The target is a DUF952 domain-containing protein from the mushroom genus Pleurotus; the sequence shown may be one domain of it. The site poses a mixed chemical problem. Its center is greasy, built from the target's Leu33, Leu54, Phe55 and Phe56, and invites nonpolar side chains. Around that center lie groups that want polar partners: His15, Glu32, Asn58, Glu59 and Ser82. A proline-rich loop, from Pro81 to Val85, forms another edge. A binder has to cover the grease without stranding the polar groups or bringing like charges together.

No binding was measured for any of these designs: the structures and the effects described are both what a structure prediction model put out.

Target sequence: MANIHQATYVYKLVHPTTPPPDPLPASLPLSELDVQSGFIHLSTARQVPGTLKLFFTNEPRMYVLRIPIKAIEKDLRWEAPSVPVSGDGDAESTFPHLYNGTLGSAEVESVALWEKGEGTWDNVLGTEEVTSWLFD

Starting binder, 93 residues: MTRRERIESILRRMLPALEAKLAAMEAEGKDEGNENYSLIANFRDVVREALETGRYQEFVDVMGLPDVEFAMHLMDEASHEPFEEMGEVVASR

Folding the sequences together gives this model.
Amino acid sequence: MANIHQATYVYKLVHPTTPPPDPLPASLPLSELDVQSGFIHLSTARQVPGTLKLFFTNEPRMYVLRIPIKAIEKDLRWEAPSVPVSGDGDAESTFPHLYNGTLGSAEVESVALWEKGEGTWDNVLGTEEVTSWLFD
Amino acid sequence: MTRRERIESILRRMLPALEAKLAAMEAEGKDEGNENYSLIANFRDVVREALETGRYQEFVDVMGLPDVEFAMHLMDEASHEPFEEMGEVVASR
């Protein structure tokens, strides 16, 4: 399934309890979820807001890693969830999963730290800092 | 059935499963310091609030039905126990 609009980037959301080291190592440690899944969970720019609001709603900050698709494309798969809820919504429901690869200083182009504090992710996502950084 | 009604139906089945999973993790000594626990607890809070308020916009407007399917898949992998909400649908893996 070629992506006609060909996004340039995918993103890794890093839980703030395990901040990415600065400077980035050659290989970032895998999260528990990524280990259990057998692949690294990534997001497109379009998917980042939903992931933040559903799974990081109570976190005061998030680290976001911007990764050129070309840096990882040989091991990148675009996969749907295992069990569809309905029979008609399949075409836009693929998520980037990185198999057999690593993320580190060679793959990650940029690291952002977004501070939500006691506010909302909508407020953060609407800032120029985010809108000028979170590209397809 | 509308998209909103489908989402609400799924969330009503998910909430007790999420609460049961969190309780099981707590019995193992896990809390907000564990990343999987944190993800499940955050999602549980969003689901609970949506059901209590009747406002499903985070599920309807921001992420579609496939994003709810992704959330279920993510929770299955984090728990190592699949949700039974999709019961009669043949397992795809």

In the starting design, helix 2 of the binder did much of the work. Its Leu39, Asn42, Phe43 and Val46 lay over the target's 54–57 stretch, while Ser38 hydrogen-bonded to the target's His15 and Glu59. Helix 4 added Ala71 and Leu74 against the target's Phe55.

### Round 1: N36D

The first substitution was N36D, on binder helix 2. Asn36 rested against the target's Glu32 and hydrogen-bonded to its Gln36. The change is computed to be unfavorable, so the starting design remained the current lead. Asp36 put a negative charge near the target's Glu32, also negative, and the hydrogen bond to Gln36 was gone. Repulsion between the two acids is the likely reason, although the whole pose also shifted.

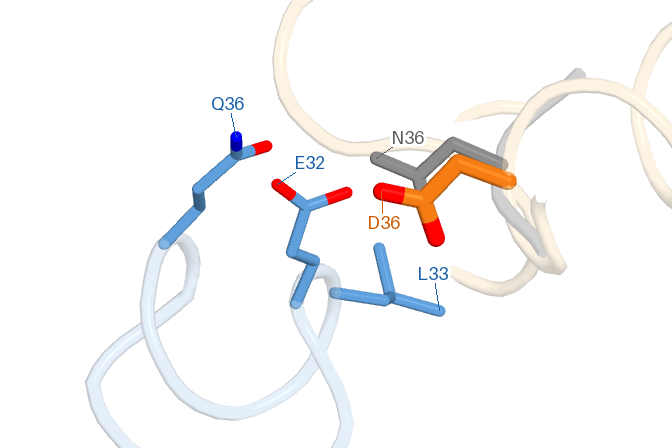
Close-up of N36D, with the old side chain in gray, the new one in orange and the target's Glu32, Leu33 and Gln36 in blue. The close-ups each come from a single predicted structure, whose polar contacts are dashed; some don't hold up in repeat predictions, and the text doesn't count them.

### Round 2: N36H/E58K/A78P

This round combined three substitutions in the binder. Asn36 had the contacts just described; Glu58, on helix 3, lay against the target's Lys53 but near its like-charged Asp122; Ala78, on helix 5, only grazed the target's Gln36. Together they are computed to be strongly unfavorable, and the lead was kept. The model gave no dependable placement, so new contacts cannot be read. Proline often disrupts helices, which may have contributed, but nothing here separates the three.

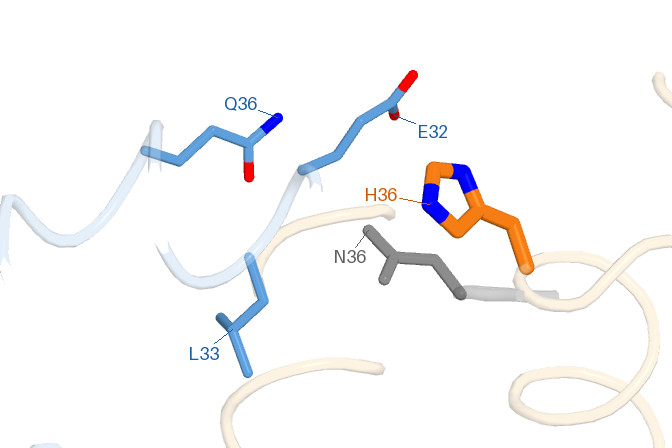
Close-up of N36H, with the target's Glu32, Leu33 and Gln36.

### Round 3: L39F

Leu39, in the middle of binder helix 2, packed on the target's Phe55 and Phe56. Replacing it with phenylalanine is computed to be unfavorable, and the current lead did not change. Phe39 still reached both target phenylalanines, but the pose moved, and the binder's Asn34 and Asn36 lost their hydrogen bonds to the target's Glu32 and Gln36. The larger ring probably fitted less well in the space leucine had filled.

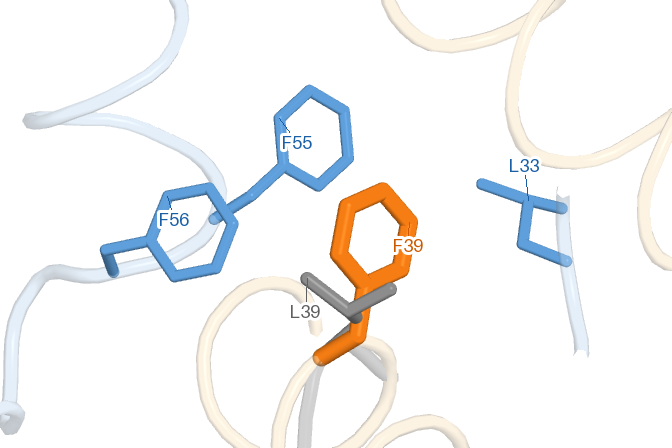
Close-up of L39F, with the target's Leu33, Phe55 and Phe56.

### Round 4: A78L

Ala78, on binder helix 5, sat at the margin of the interface, with only slight contact to the target's Gln36. The substitution A78L is computed to be neutral, and the lead was retained. Leu78 made the same slight contact, though the pose shifted. A larger nonpolar side chain probably had little to gain where it met so little of the target.

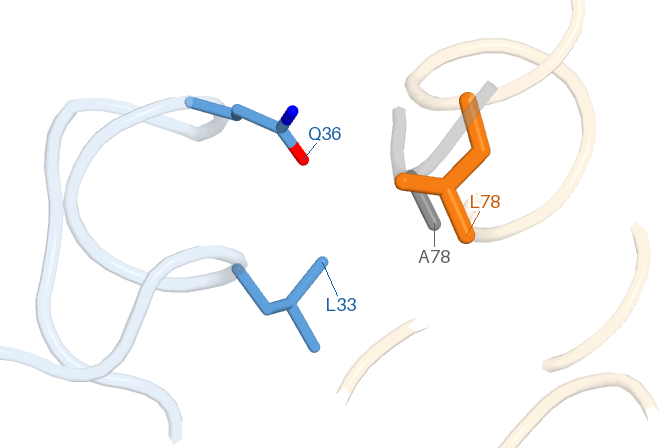
Close-up of A78L, with the target's Leu33 and Gln36.

### Round 5: S38R/L39F/M86F

Two of these three substitutions fell on binder helix 2. Ser38 hydrogen-bonded to the target's His15 and Glu59, and Leu39 covered Phe55 and Phe56. Met86, on helix 5, had no lasting contact with the target. The set is computed to be strongly unfavorable and was not carried forward. No reliable pose emerged. L39F had already been unfavorable alone, so it may have contributed, but the shares of the other two remain unknown.

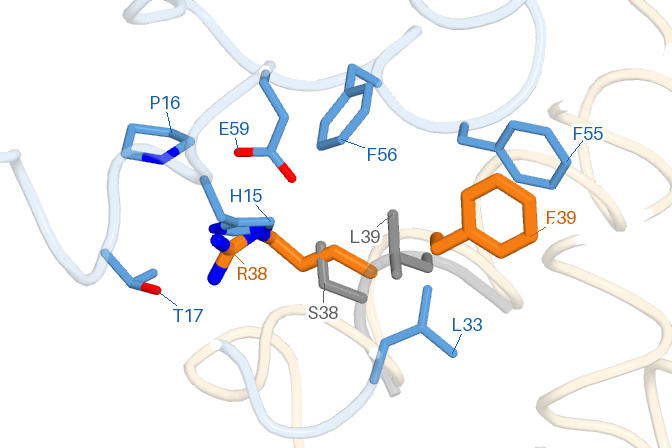
Close-up of S38R and L39F laid onto the earlier design's pose, with the target's His15, Pro16, Thr17, Leu33, Phe55, Phe56 and Glu59.

### Round 6: E35A/L65K/E77R

Here Glu35, on binder helix 2, packed against the target's His15; Leu65, on helix 4, had no steady partner; and Glu77, on helix 5, brushed the target's Gln36. The combination is computed to be strongly unfavorable, leaving the lead in place. Yet Ala35 still met His15, Lys65 came near the target's Glu92, and Arg77 packed on the target's Phe39. These contacts do not explain so large a loss, and the pose had shifted.

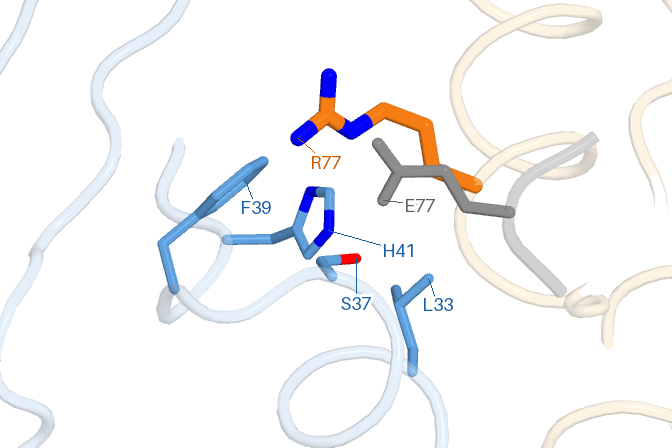
Close-up of E77R, with the target's Leu33, Ser37, Phe39 and His41.

### Round 7: K30Y/M63W/R93Y

Three aromatic residues entered binder loops in this round. Lys30 had been near the target's Glu32, Met63 had lightly touched its Leu54, and Arg93 had no steady contact. As a group, the substitutions are computed to be strongly unfavorable, and the lead stood. The model could not place this variant with confidence, so neither a cause nor a culprit can be named.

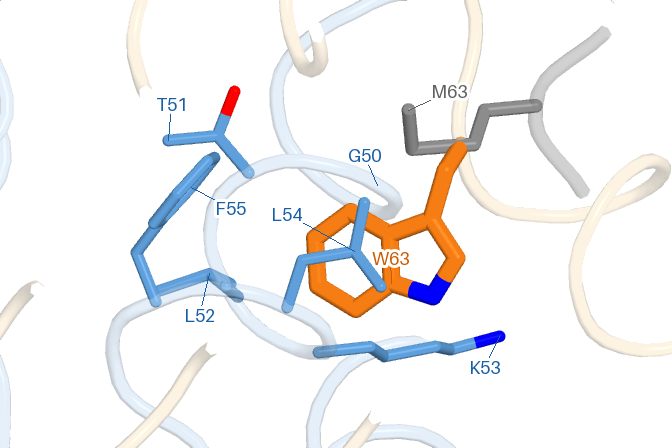
Close-up of M63W laid onto the earlier design's pose, with the target's Gly50, Thr51, Leu52, Lys53, Leu54 and Phe55.

### Round 8: A71L

Ala71, on binder helix 4, packed closely on the target's Phe55. Enlarging it to leucine is computed to be unfavorable, so alanine stayed in the lead. Leu71 had no steady contact with the target, and the binder settled in a different pose. The likely reason is size: the space that accepted alanine did not accommodate the longer side chain.

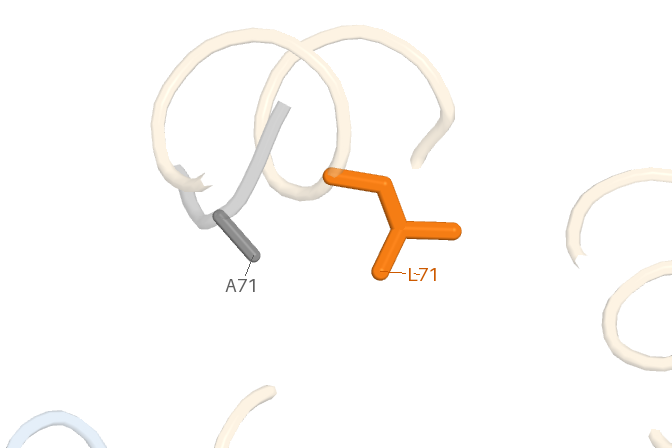
Close-up of A71L, with the old binder laid onto the new pose and no target residue close enough to be drawn.

### Round 9: L74H

Leu74, one turn further along binder helix 4, packed on the target's Leu33 and Phe55. Its replacement by histidine is computed to be favorable, and L74H became part of the current lead. His74 itself only skimmed Leu33. The pose shifted: the binder's Asn42 packed on the target's Asn58, Val62 on Lys53 and Leu65 on Pro81, while Asn36 and Ser38 lost packing on Glu32 and His15. The gain probably came from this rearrangement more than from contacts made by histidine.

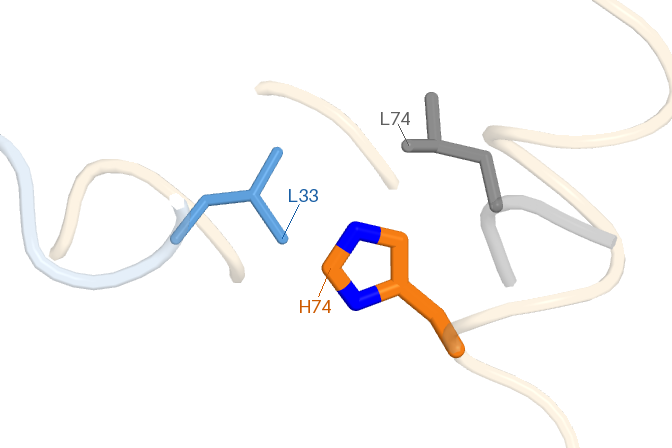
Close-up of L74H, with the old binder laid onto the new pose and the target's Leu33.

### Round 10: L39F

The substitution L39F now met a lead containing His74. Leu39 still packed on the target's Phe55 and Phe56. In this setting the change is computed to be strongly unfavorable, and leucine was kept. No trustworthy pose was returned, so the new contacts are unknown. As in round 3, the bulk of the aromatic ring is a plausible reason.

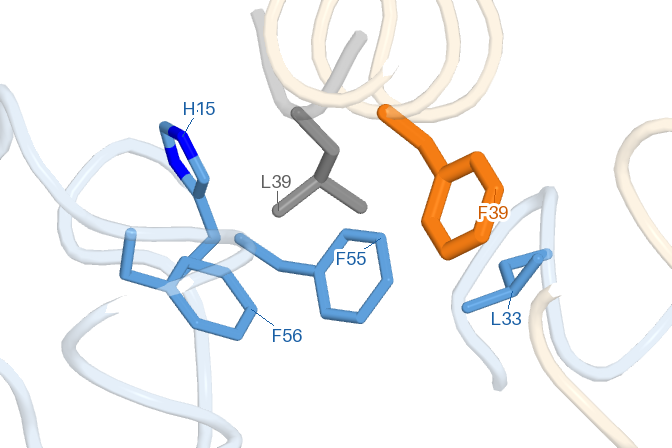
Close-up of L39F, with the target's His15, Leu33, Phe55 and Phe56.

### Round 11: F43W

Phe43, on binder helix 2, packed on the target's Leu54 and Phe55, and its backbone hydrogen-bonded to the backbone of Leu54. F43W is computed to be strongly unfavorable, so the lead kept phenylalanine. Trp43 still packed on Phe55 but lost both links to Leu54. The binder's Asn42 gained hydrogen bonds to the backbone of the target's Thr57 and Asn58, evidently without compensating. Tryptophan was probably too large for this position.

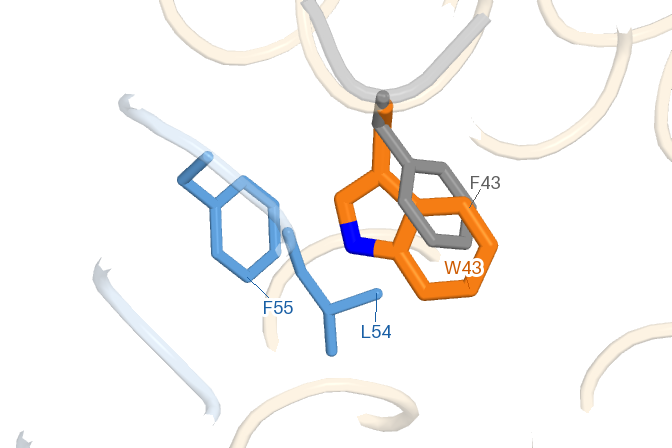
Close-up of F43W, with the target's Leu54 and Phe55.

### Round 12: N42S

Asn42 packed along the target's Phe55 to Asn58, with hydrogen bonds to the backbone of Phe55 and to Asn58. Shortening it to serine is computed to be neutral, and the lead was unchanged. Ser42 packed only on Phe55 but hydrogen-bonded to the backbone of residues 54 through 57. Its small polar group probably offset the packing it gave up.

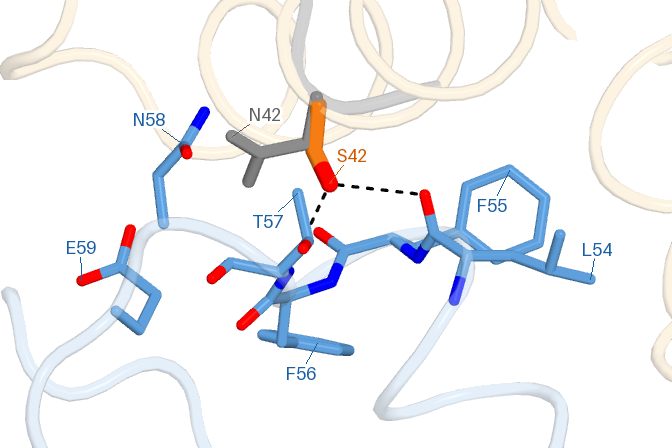
Close-up of N42S, with the target's Leu54, Phe55, Phe56, Thr57, Asn58 and Glu59.

### Round 13: L65E

In the current lead, Leu65 on binder helix 4 packed on the target's Pro81, Val85 and Ser93. Exchanging it for glutamate is computed to be neutral; leucine stayed. Glu65 kept only light contact with that area, and the binder's Glu69 lost its hydrogen bond to the target's Ser82. Ser38 regained packing on His15, which may have helped balance those losses.

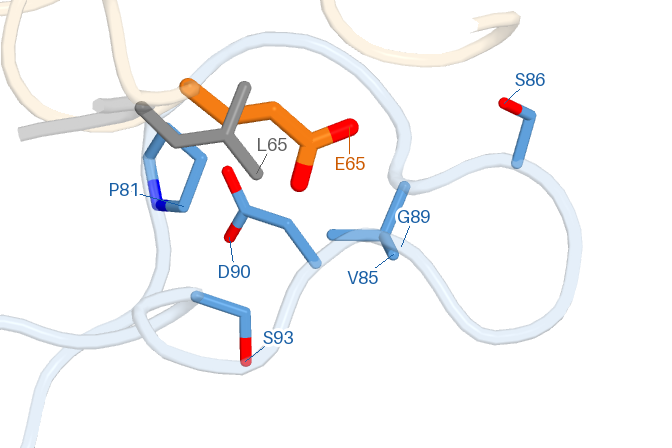
Close-up of L65E, with the target's Pro81, Val85, Ser86, Gly89, Asp90 and Ser93.

### Round 14: E35L/E84K/E88M

These substitutions each removed a negative charge from the binder. Glu35 packed on the target's His15, Glu84 packed on Pro84, and Glu88 barely reached Pro84. Their combined effect is computed to be strongly unfavorable, and none was adopted. Leu35 kept His15, Lys84 lay lightly near Val83, and Met88 had no steady partner. Elsewhere, the binder's Ser38 lost its hydrogen bond to His15, a polar loss that may have mattered; no single substitution can be blamed.

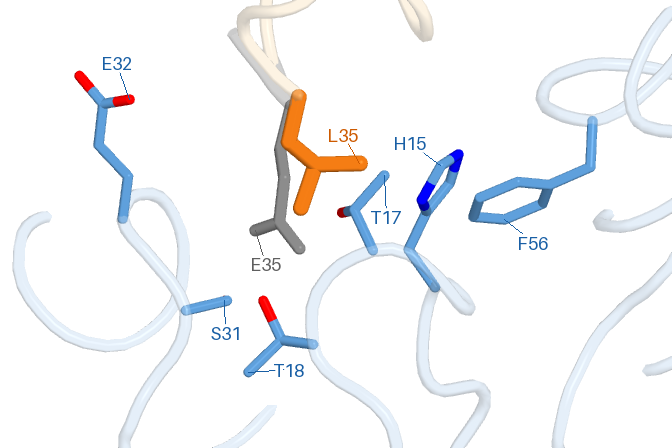
Close-up of E35L, with the target's His15, Thr17, Thr18, Ser31, Glu32 and Phe56.

### Round 15: F43Y/M63L/E69S

Phe43 and Met63 both packed on the target's Leu54, and Phe43 also covered Phe55. Glu69, on binder helix 4, hydrogen-bonded to Ser82 and its backbone and packed on Pro81, Ser82 and Phe95. The trio is computed to be unfavorable, and the lead held. Tyr43 and Leu63 preserved their predecessors' contacts, whereas Ser69 kept only packing on Ser82. The shorter side chain at 69 is therefore a suspect, but not an isolated cause.

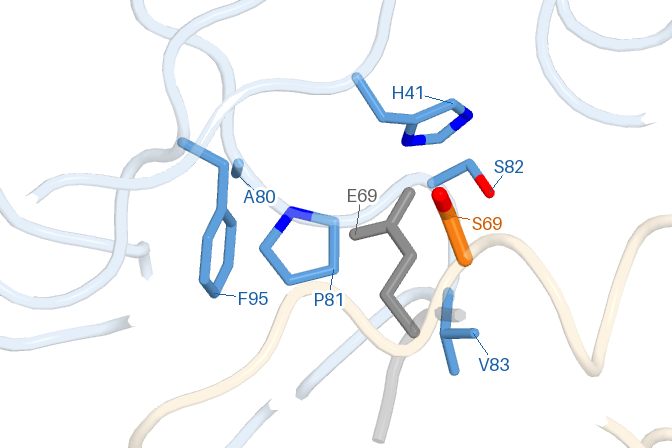
Close-up of E69S, with the target's His41, Ala80, Pro81, Ser82, Val83 and Phe95.

### Round 16: K30R

Lys30, in a binder loop, formed a salt bridge with the target's Glu32. K30R is computed to be neutral, and lysine remained in the lead. Arg30 made the same salt bridge, which fits the result: the positive charge was conserved.

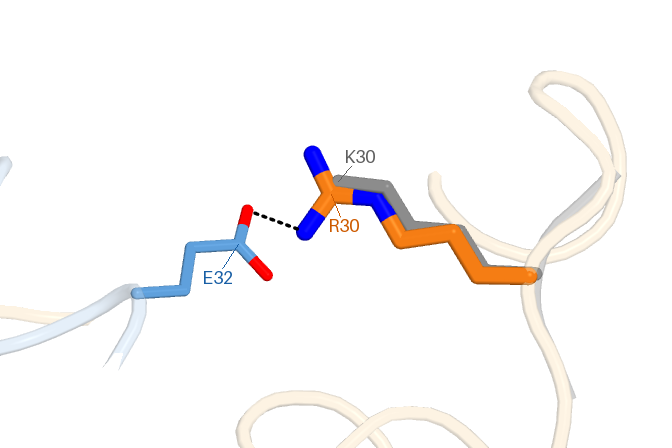
Close-up of K30R, with the target's Glu32.

### Round 17: D45M

Asp45, on binder helix 2, hydrogen-bonded to the target's Asn58. Substituting methionine is computed to be neutral, and the lead kept aspartate. Met45 packed on Thr57 and Asn58 instead. Nonpolar contact probably made up for the lost hydrogen bond.

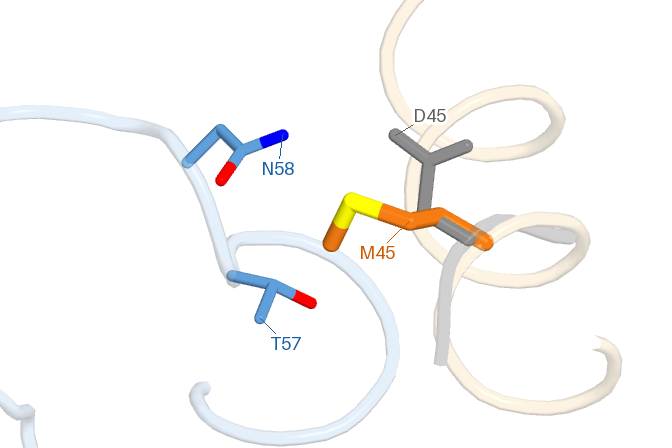
Close-up of D45M, with the target's Thr57 and Asn58.

### Round 18: E69D/F70L/E84R

Glu69 held the target's Ser82 as described in round 15; Phe70, also on binder helix 4, packed on Leu33 and Phe55; Glu84, on helix 5, packed on Pro84. Together, the three substitutions are computed to be favorable, and all entered the lead. Asp69 retained the hydrogen bonds to Ser82 and its backbone, Leu70 covered the same two residues, and Arg84 reached Val83 as well as Pro84. That added contact may have helped, but the gain belongs to the set.

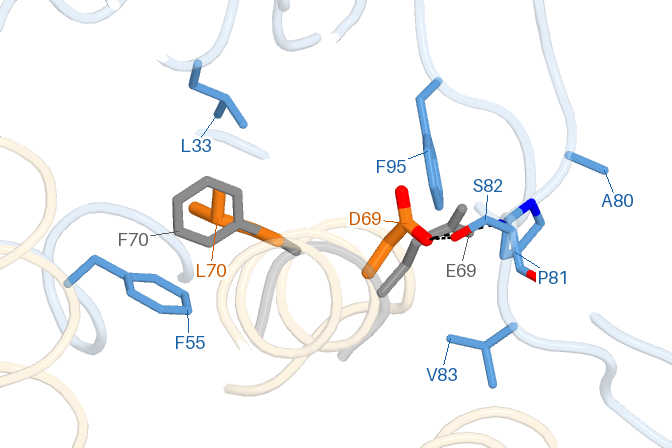
Close-up of E69D and F70L, with the target's Leu33, Phe55, Ala80, Pro81, Ser82, Val83 and Phe95.

The best design overall was this last lead, carrying L74H/E69D/F70L/E84R relative to the start.

Final binder: MTRRERIESILRRMLPALEAKLAAMEAEGKDEGNENYSLIANFRDVVREALETGRYQEFVDVMGLPDVDLAMHHMDEASHEPFREMGEVVASR

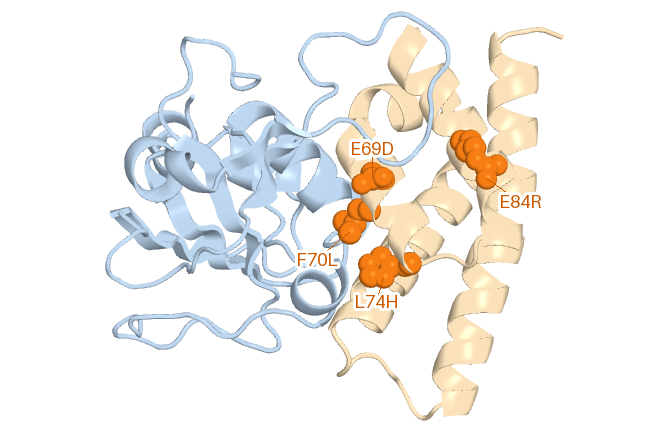
The whole final complex, with the target in pale blue, the binder in pale orange and the side chains that differ from the start as orange spheres.

### What this target wants from a binder

The predictions favor a nonpolar core on binder helix 2, set against the target's Leu54, Phe55 and Phe56. Position 39 wants leucine: phenylalanine was unfavorable alone in two different leads. Position 43 wants phenylalanine rather than tryptophan; tyrosine kept the contacts but was tested only in an unfavorable group. Position 71 wants a small residue, since leucine lost the contact alanine made.

Around that core, polar side chains have a place. Position 42 accepted asparagine or serine, both able to hydrogen-bond to the target's backbone. Position 45 tolerated aspartate or methionine. At position 36, asparagine is preferable to aspartate, which faces the target's Glu32; a positive charge at position 30 suits that same glutamate. Ser38, which bonds to His15 and Glu59, is worth keeping, though its replacement was never tested alone.

On helix 4, histidine at 74 was favorable, apparently through a shifted pose. Position 65 tolerated leucine or glutamate. An acid at 69 that can hold Ser82 looks useful, and leucine at 70 and arginine at 84 belong to a favorable set, but their separate effects are unresolved.

The predictions advise against oversized side chains in the packed center and more negative charge beside Glu32. They also show that keeping a contact is not enough: several variants retained theirs and still fared worse.